User: The target is the bacillithiol system redox-active protein YtxJ, from Flavobacteriales: MKWLEINSKDFVNQLLENSCSSHQLIFKHSTRCSISSMALRRAEDNLPIGNLSANYLDLIAYRDVSNYIAELTGVTHQSPQVILIRNKEVIYHASHGSMDWKEIENLCVN

The starting design is a nanobody: EVQLVESGGGLVQAGGSLRLSCVASGITISDRLLAWYRQPPGNERDWVATIIKKRTAYADSVKGRFTVSRDNAKNTLYLQMNSLEPEDTATYYCWDHSENIWGQGTLVTVSS

The predicted pose of the binder on its target:
Amino acid sequence: MKWLEINSKDFVNQLLENSCSSHQLIFKHSTRCSISSMALRRAEDNLPIGNLSANYLDLIAYRDVSNYIAELTGVTHQSPQVILIRNKEVIYHASHGSMDWKEIENLCVN
Amino acid sequence: EVQLVESGGGLVQAGGSLRLSCVASGITISDRLLAWYRQPPGNERDWVATIIKKRTAYADSVKGRFTVSRDNAKNTLYLQMNSLEPEDTATYYCWDHSENIWGQGTLVTVSS
């Protein structure tokens, strides 16, 4: 699995468009937070292969992009946070300990 | 064949309002990611607002004063600009993400 870095509003625009062809996962994390680092590692161990594009956002570096995502998705910012997008719509979101990687896998298979 | 044509620009006093229009041809604008940008004289283009489906995002400098919307029946994107300030003076462009197509722009001048 290959993580792509979200580093601009243009990247978010393209991610939303690409969601019409594949599931797009956004992972918001802080490199200064051990909980975020653990959640990222668990995501790497559990994400399905083949029909999911995985994209991460460093909240320290790209706060304005995080706000853009929150406004365009309607999902209030949290850290760590996962947002799953298909056809330009949020189909799943969760933060902290509520992240359910098996549910994400099931949504991507179907 | 895809074209975007802006209109509605002009001269307005500070505190005034304008509504810009962007008429699209060659595409149907519903559910598309569309945006407004502006280019102040002698400066680079700055992002103003984005609309995708029913969600919108705004630059901090215009939040609360500008509203982006679309009318699918008229295939037209709008930018309602209220409480205009001299620093809003710019050429305003609409942009379609999928085709990467810009309009020709419409000039807005806000006098103090």

How does it sit on the target?

Advisor: It lies against two helical stretches and a nearby loop and strand, mostly through CDR2. Numbering runs sequentially along each chain, without an antibody scheme. The binder's Thr50, Ile52, Arg55 and Ala57 gather around target Leu72, while framework Trp47 rests against target Lys9 and Tyr68. Binder Lys53 and Lys63 form salt bridges with target Glu89 and Glu71, respectively. CDR1 meets target Asn13 and Lys88, and CDR3 reaches Asn13, Gln14 and Glu17.

All structures and binding outcomes here are computed predictions, not measurements.

User: What does glutamine in place of the binder's Arg32 do?

Advisor: Arg32, in CDR1, only grazes target Lys88. Predicted affinity falls, so the starting design remains the parent, the best so far on which each mutation is made. The variant has no reliable placement, and so faint a contact does not explain the loss.

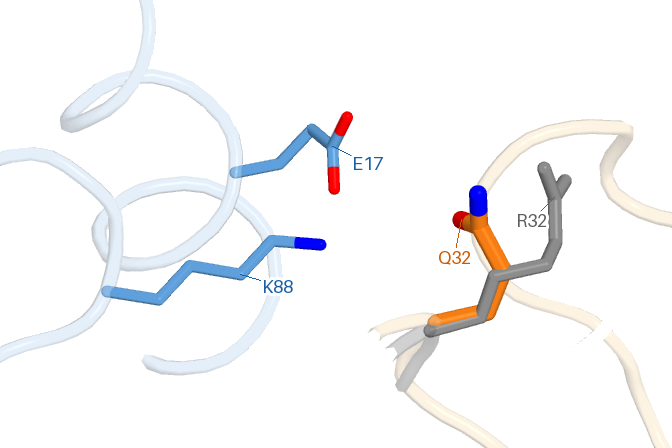
Glutamine (orange) in place of Arg32 (gray), overlaid on the parent's pose, with target Glu17 and Lys88 (blue). Each close-up shows one of several predicted models, with close polar atoms joined by dashes; the text goes by what most predictions agree on, which may be fewer bonds.

User: And methionine in place of Ile52?

Advisor: Ile52, in CDR2, nestles among target Leu16, Leu72 and Lys88. Predicted affinity falls sharply, and no dependable pose emerges. Methionine is also hydrophobic, so isoleucine's compact, branched shape probably matters.

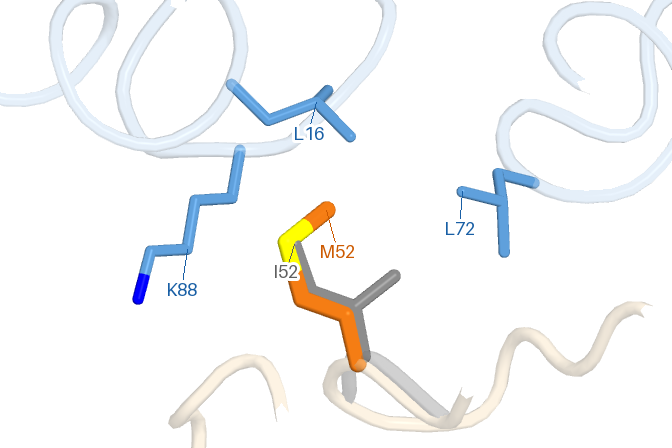
Methionine in place of Ile52, overlaid on the parent's pose, with target Leu16, Leu72 and Lys88.

User: What about histidine in place of Arg32?

Advisor: This again removes the arginine that brushes target Lys88. The result is a large fall in predicted affinity, with the binder's position uncertain. Arginine's charge or its influence on the loop may matter, but the contacts cannot settle that.

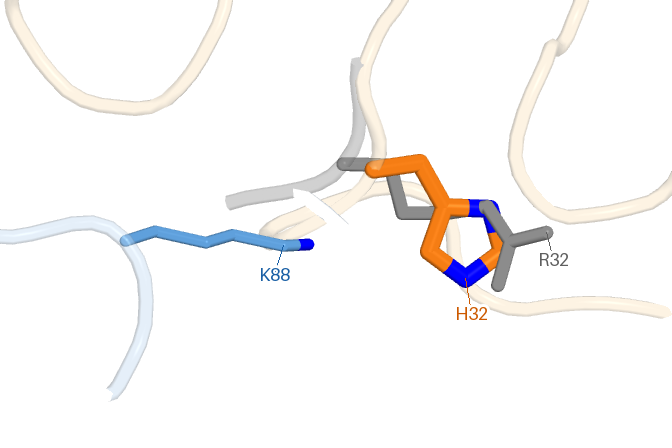
Histidine in place of Arg32, overlaid on the parent's pose, with target Lys88.

User: How does arginine in place of Ala57 fare?

Advisor: Ala57, in CDR2, sits against target Tyr68, Glu71 and Leu72. Predicted affinity falls steeply. No convincing complex forms, probably because a space suited to a methyl group cannot hold a long, charged side chain.

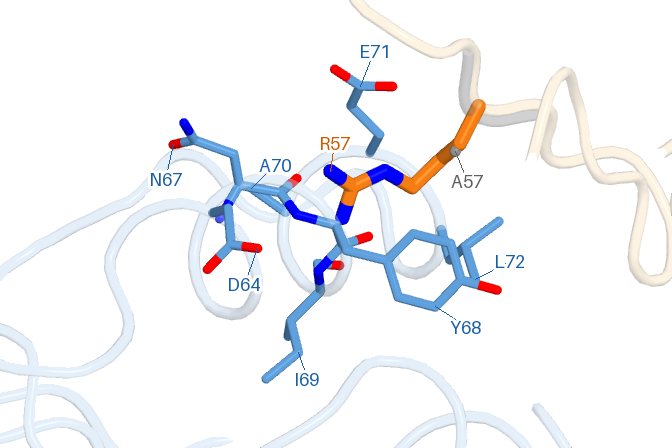
Arginine in place of Ala57, overlaid on the parent's pose, with target residues including Tyr68, Glu71 and Leu72.

User: And threonine in place of Leu33?

Advisor: Leu33, in CDR1, leans on target Asn13. Predicted affinity falls a long way, and the new contacts cannot be assigned with confidence. The shorter, more polar threonine may supply too little nonpolar surface.

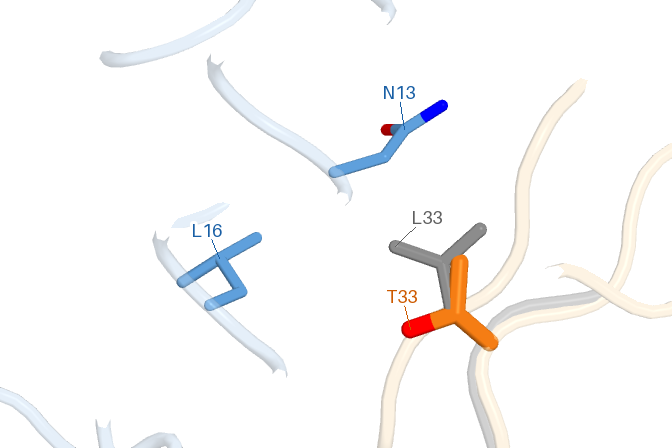
Threonine in place of Leu33, overlaid on the parent's pose, with target Asn13 and Leu16.

User: What happens with valine in place of Thr50?

Advisor: Thr50, in CDR2, hydrogen-bonds to target Tyr68 and touches both that residue and Leu72. The mutation brings a sharp fall in predicted affinity and leaves the pose unresolved. Valine is nearly the same shape but has a methyl for the hydroxyl, which points to the lost hydrogen bond.

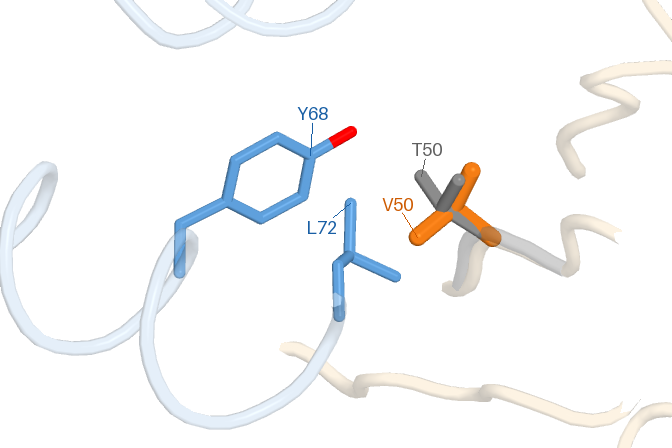
Valine in place of Thr50, overlaid on the parent's pose, with target Tyr68 and Leu72.

User: And serine in place of Asp31?

Advisor: Asp31, in CDR1, hydrogen-bonds to target Lys88 through its backbone. Predicted affinity is about unchanged, and the parent stays. Serine keeps that bond, which suggests the negative charge is dispensable.

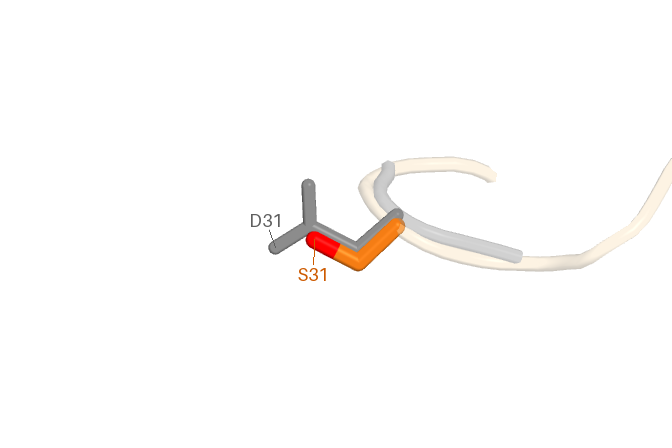
Serine in place of Asp31, with no target residue close enough to draw.

User: What does arginine in place of Tyr58 do?

Advisor: Tyr58, in CDR2, uses its backbone to hydrogen-bond with target Glu71. Predicted affinity rises sharply, and this variant becomes the parent. Arg58 makes the same backbone bond with no new salt bridge, so direct contacts do not explain the gain. A positive charge near the acidic Glu71 may add longer-range attraction.

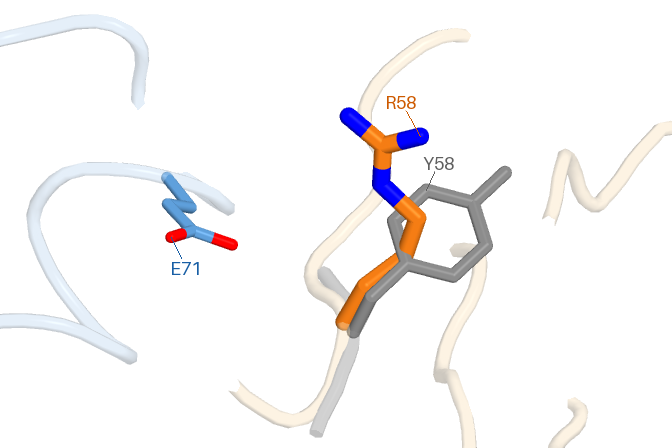
Arginine in place of Tyr58, with target Glu71.

User: And methionine in place of Arg55?

Advisor: In the new parent, this CDR2 arginine lies against target Leu72 and Gly74. Predicted affinity falls heavily, with no trustworthy pose. Methionine can mimic arginine's nonpolar stem, so the charged, hydrogen-bonding tip may be what is missed.

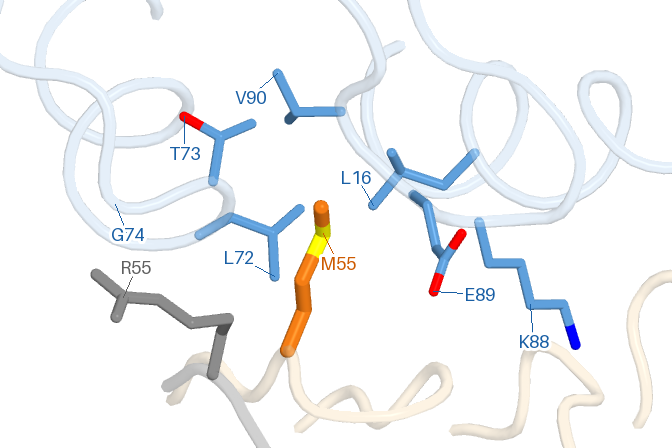
Methionine in place of Arg55, with target residues including Leu72, Thr73 and Gly74.

User: What about histidine in place of Leu33?

Advisor: The parent's leucine still rests on target Asn13. Predicted affinity falls. The binder adopts a different pose, with His33 against target Met1, which suggests that a polar ring supports the original arrangement less well than leucine.

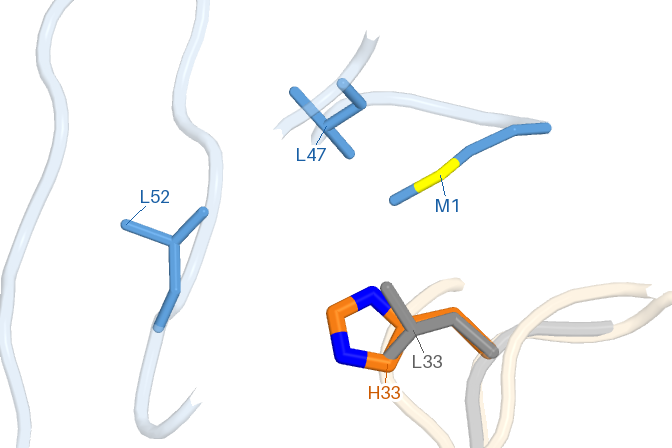
Histidine in place of Leu33, with the parent overlaid on the variant's pose beside target Met1, Leu47 and Leu52.

User: How does leucine in place of Asp31 fare?

Advisor: Asp31 holds target Lys88 only through its backbone. Here predicted affinity falls, although Leu31 preserves that bond. The contacts give no reason, but since serine is tolerated, this probably exposed spot may prefer a small polar residue to a larger greasy one.

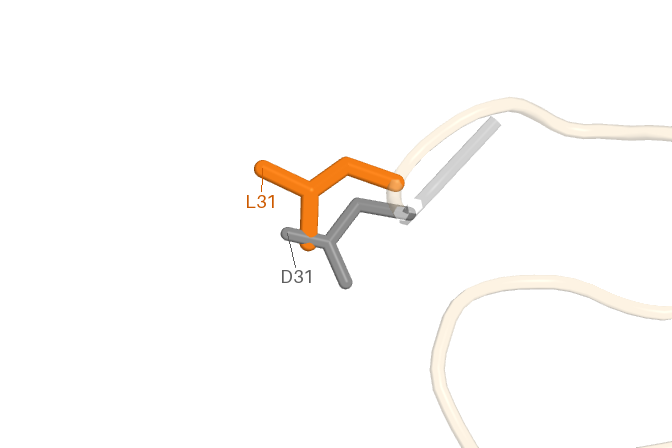
Leucine in place of Asp31, with no target residue near enough to show.

User: What does serine in place of Leu33 do?

Advisor: It takes away the leucine that meets target Asn13. Predicted affinity falls sharply, and the binder has no well-defined placement. As with threonine, a small polar side chain probably cannot replace leucine's nonpolar bulk.

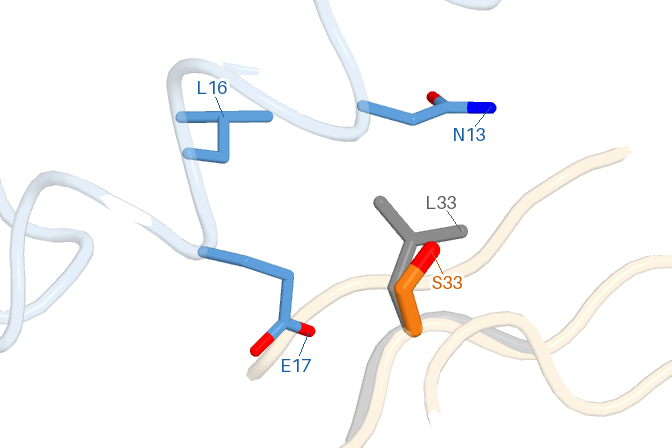
Serine in place of Leu33, overlaid on the parent's pose, with target Asn13, Leu16 and Glu17.

User: And lysine in place of Ser98?

Advisor: Ser98, in CDR3, hydrogen-bonds to target Glu17. Predicted affinity rises, so the parent now carries both Arg58 and Lys98. The lysine lies along Glu17 and forms a salt bridge with it, and that pairing of opposite charges probably accounts for the gain.

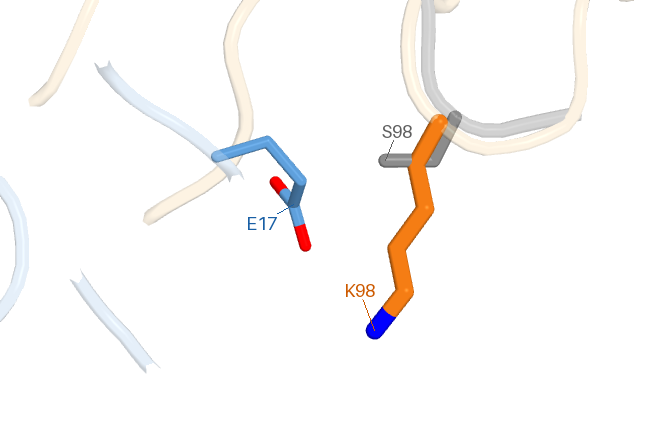
Lysine in place of Ser98, with target Glu17.

User: What happens with isoleucine in place of Thr28?

Advisor: Thr28, in CDR1, has no consistent contact with the target. Predicted affinity holds about level, and the mutation is not kept. Isoleucine finds no lasting partner either, as expected for a position outside the interface.

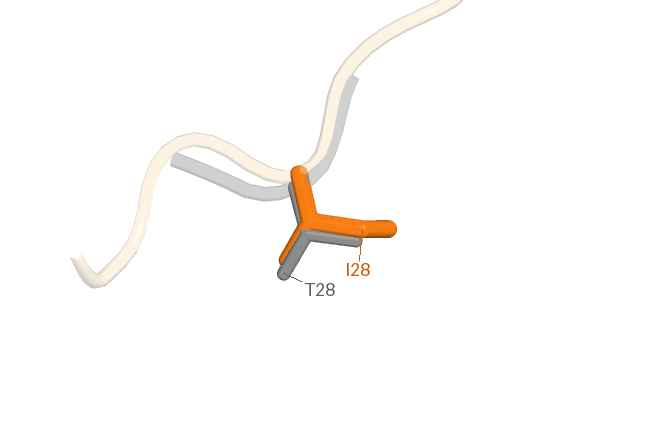
Isoleucine in place of Thr28, with no target residue close enough to draw.

User: And glutamine in place of Leu33?

Advisor: This trial replaces the leucine lying against target Asn13. Predicted affinity falls steeply. The binder shifts to another pose, where Gln33 touches target Met1 and hydrogen-bonds to the backbone of target Leu52. A new hydrogen bond apparently cannot make up for losing the arrangement that leucine supports.

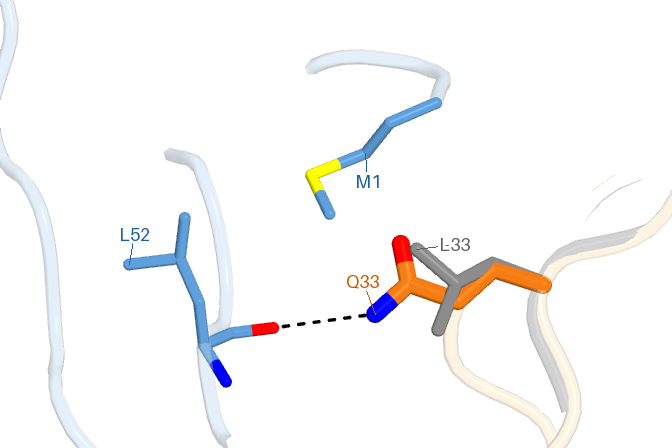
Glutamine in place of Leu33, with the parent overlaid on the variant's pose beside target Met1 and Leu52.

User: What about lysine in place of Arg58?

Advisor: Arg58 bonds to target Glu71 through its backbone. Predicted affinity is essentially unchanged, so the parent keeps arginine. Lys58 retains that bond, and binder Arg55 gains a hydrogen bond to the backbone of target Thr73. The similar result suggests that positive charge at position 58 matters more than which side chain carries it.

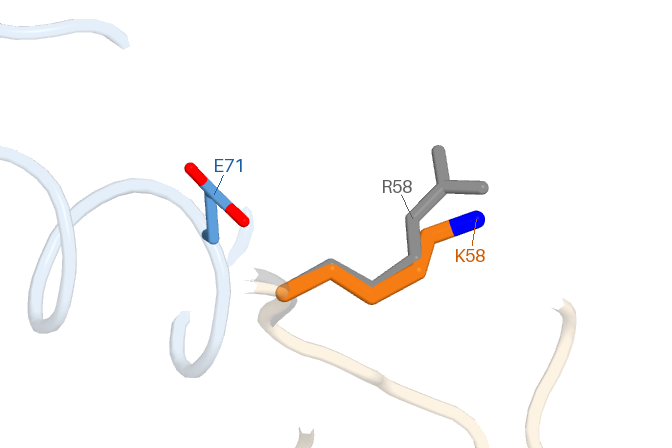
Lysine in place of Arg58, with target Glu71.

User: How does serine in place of Ile52 fare?

Advisor: Ile52 fits among target Leu16, Leu72 and Lys88. There is a large fall in predicted affinity, and the pose becomes uncertain. Serine is probably too small and polar to cover the two leucines.

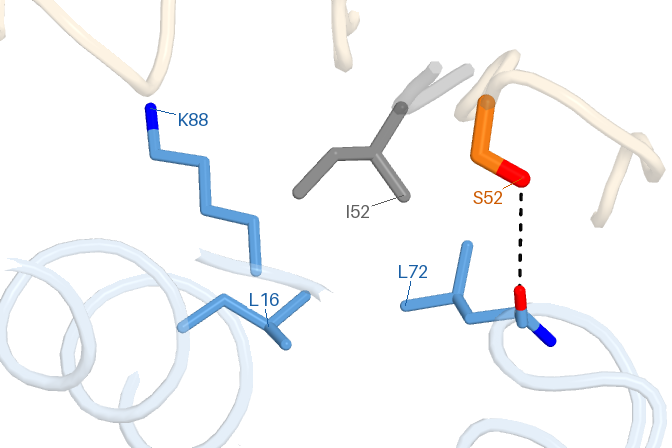
Serine in place of Ile52, with target Leu16, Leu72 and Lys88.

User: And asparagine in place of Ala57?

Advisor: Ala57 is tucked against target Tyr68, Glu71 and Leu72. Predicted affinity falls heavily, with no reliable arrangement of the two proteins. Even a moderately larger polar side chain seems to fit poorly against this helix.

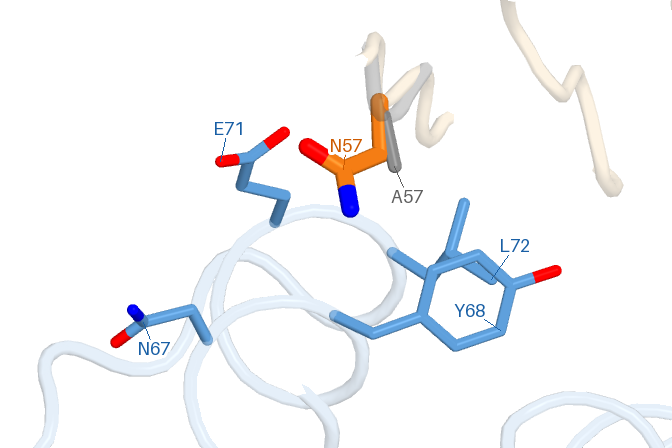
Asparagine in place of Ala57, overlaid on the parent's pose, with target Asn67, Tyr68, Glu71 and Leu72.

User: What happens with isoleucine in place of Thr50?

Advisor: Thr50 touches target Tyr68 and Leu72 and hydrogen-bonds to the tyrosine. Predicted affinity falls sharply, leaving the binder's placement in doubt. Like valine, isoleucine keeps the branching but lacks the hydroxyl, which again implicates the hydrogen bond, and its extra bulk may also crowd the site.

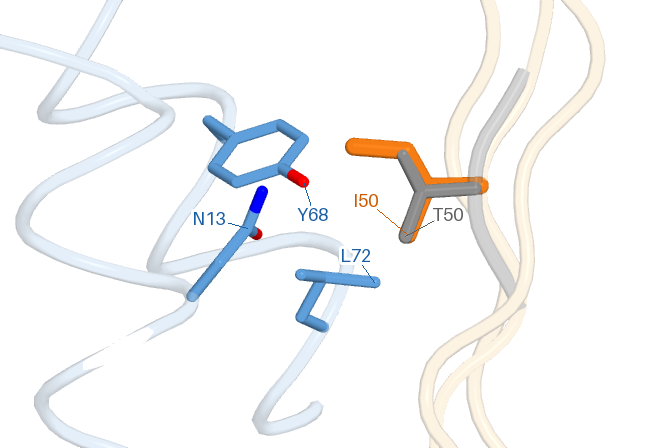
Isoleucine in place of Thr50, overlaid on the parent's pose, with target Asn13, Tyr68 and Leu72.

User: Which design is best overall?

Advisor: It has arginine in place of Tyr58 and lysine in place of Ser98. Its predicted affinity is far above the starting design's, and its interface is modelled with confidence. The sequence is: EVQLVESGGGLVQAGGSLRLSCVASGITISDRLLAWYRQPPGNERDWVATIIKKRTARADSVKGRFTVSRDNAKNTLYLQMNSLEPEDTATYYCWDHKENIWGQGTLVTVSS

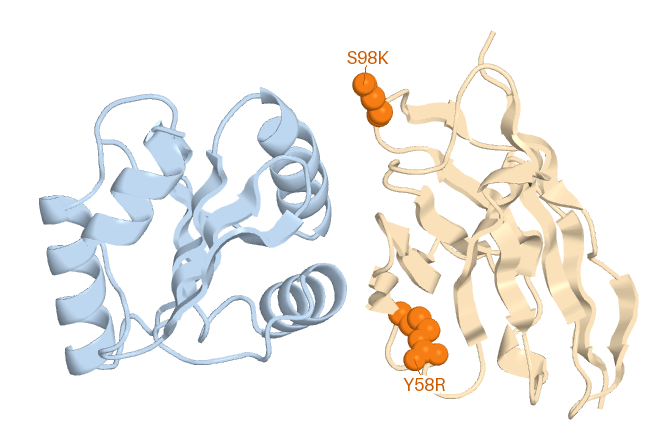
The final complex, with the target in pale blue, the binder in pale orange, and the side chains of Arg58 and Lys98 as orange spheres.

User: What does this target want from a binder?

Advisor: The predictions favor a close-fitting CDR2 on the target helix bearing Tyr68, Glu71 and Leu72. In the binder, that means threonine's hydroxyl at 50, a branched hydrophobic isoleucine at 52, arginine at 55 and a small alanine at 57. In CDR1 they favor Leu33 against target Asn13, and Arg32 despite its faint contact. Binder Trp47, Lys53, Lys63 and His97 also touch the target, but no trial tests them.

The predicted gains come with positive side chains near the target's glutamates: arginine or lysine at binder position 58 near Glu71, and lysine at 98 paired with Glu17. Serine at 31 and isoleucine at 28 are tolerated. The predictions argue against polar replacements at 33, losing the hydroxyl at 50, a flexible or small polar side chain at 52, methionine at 55, larger polar residues at 57 and a greasy leucine at 31.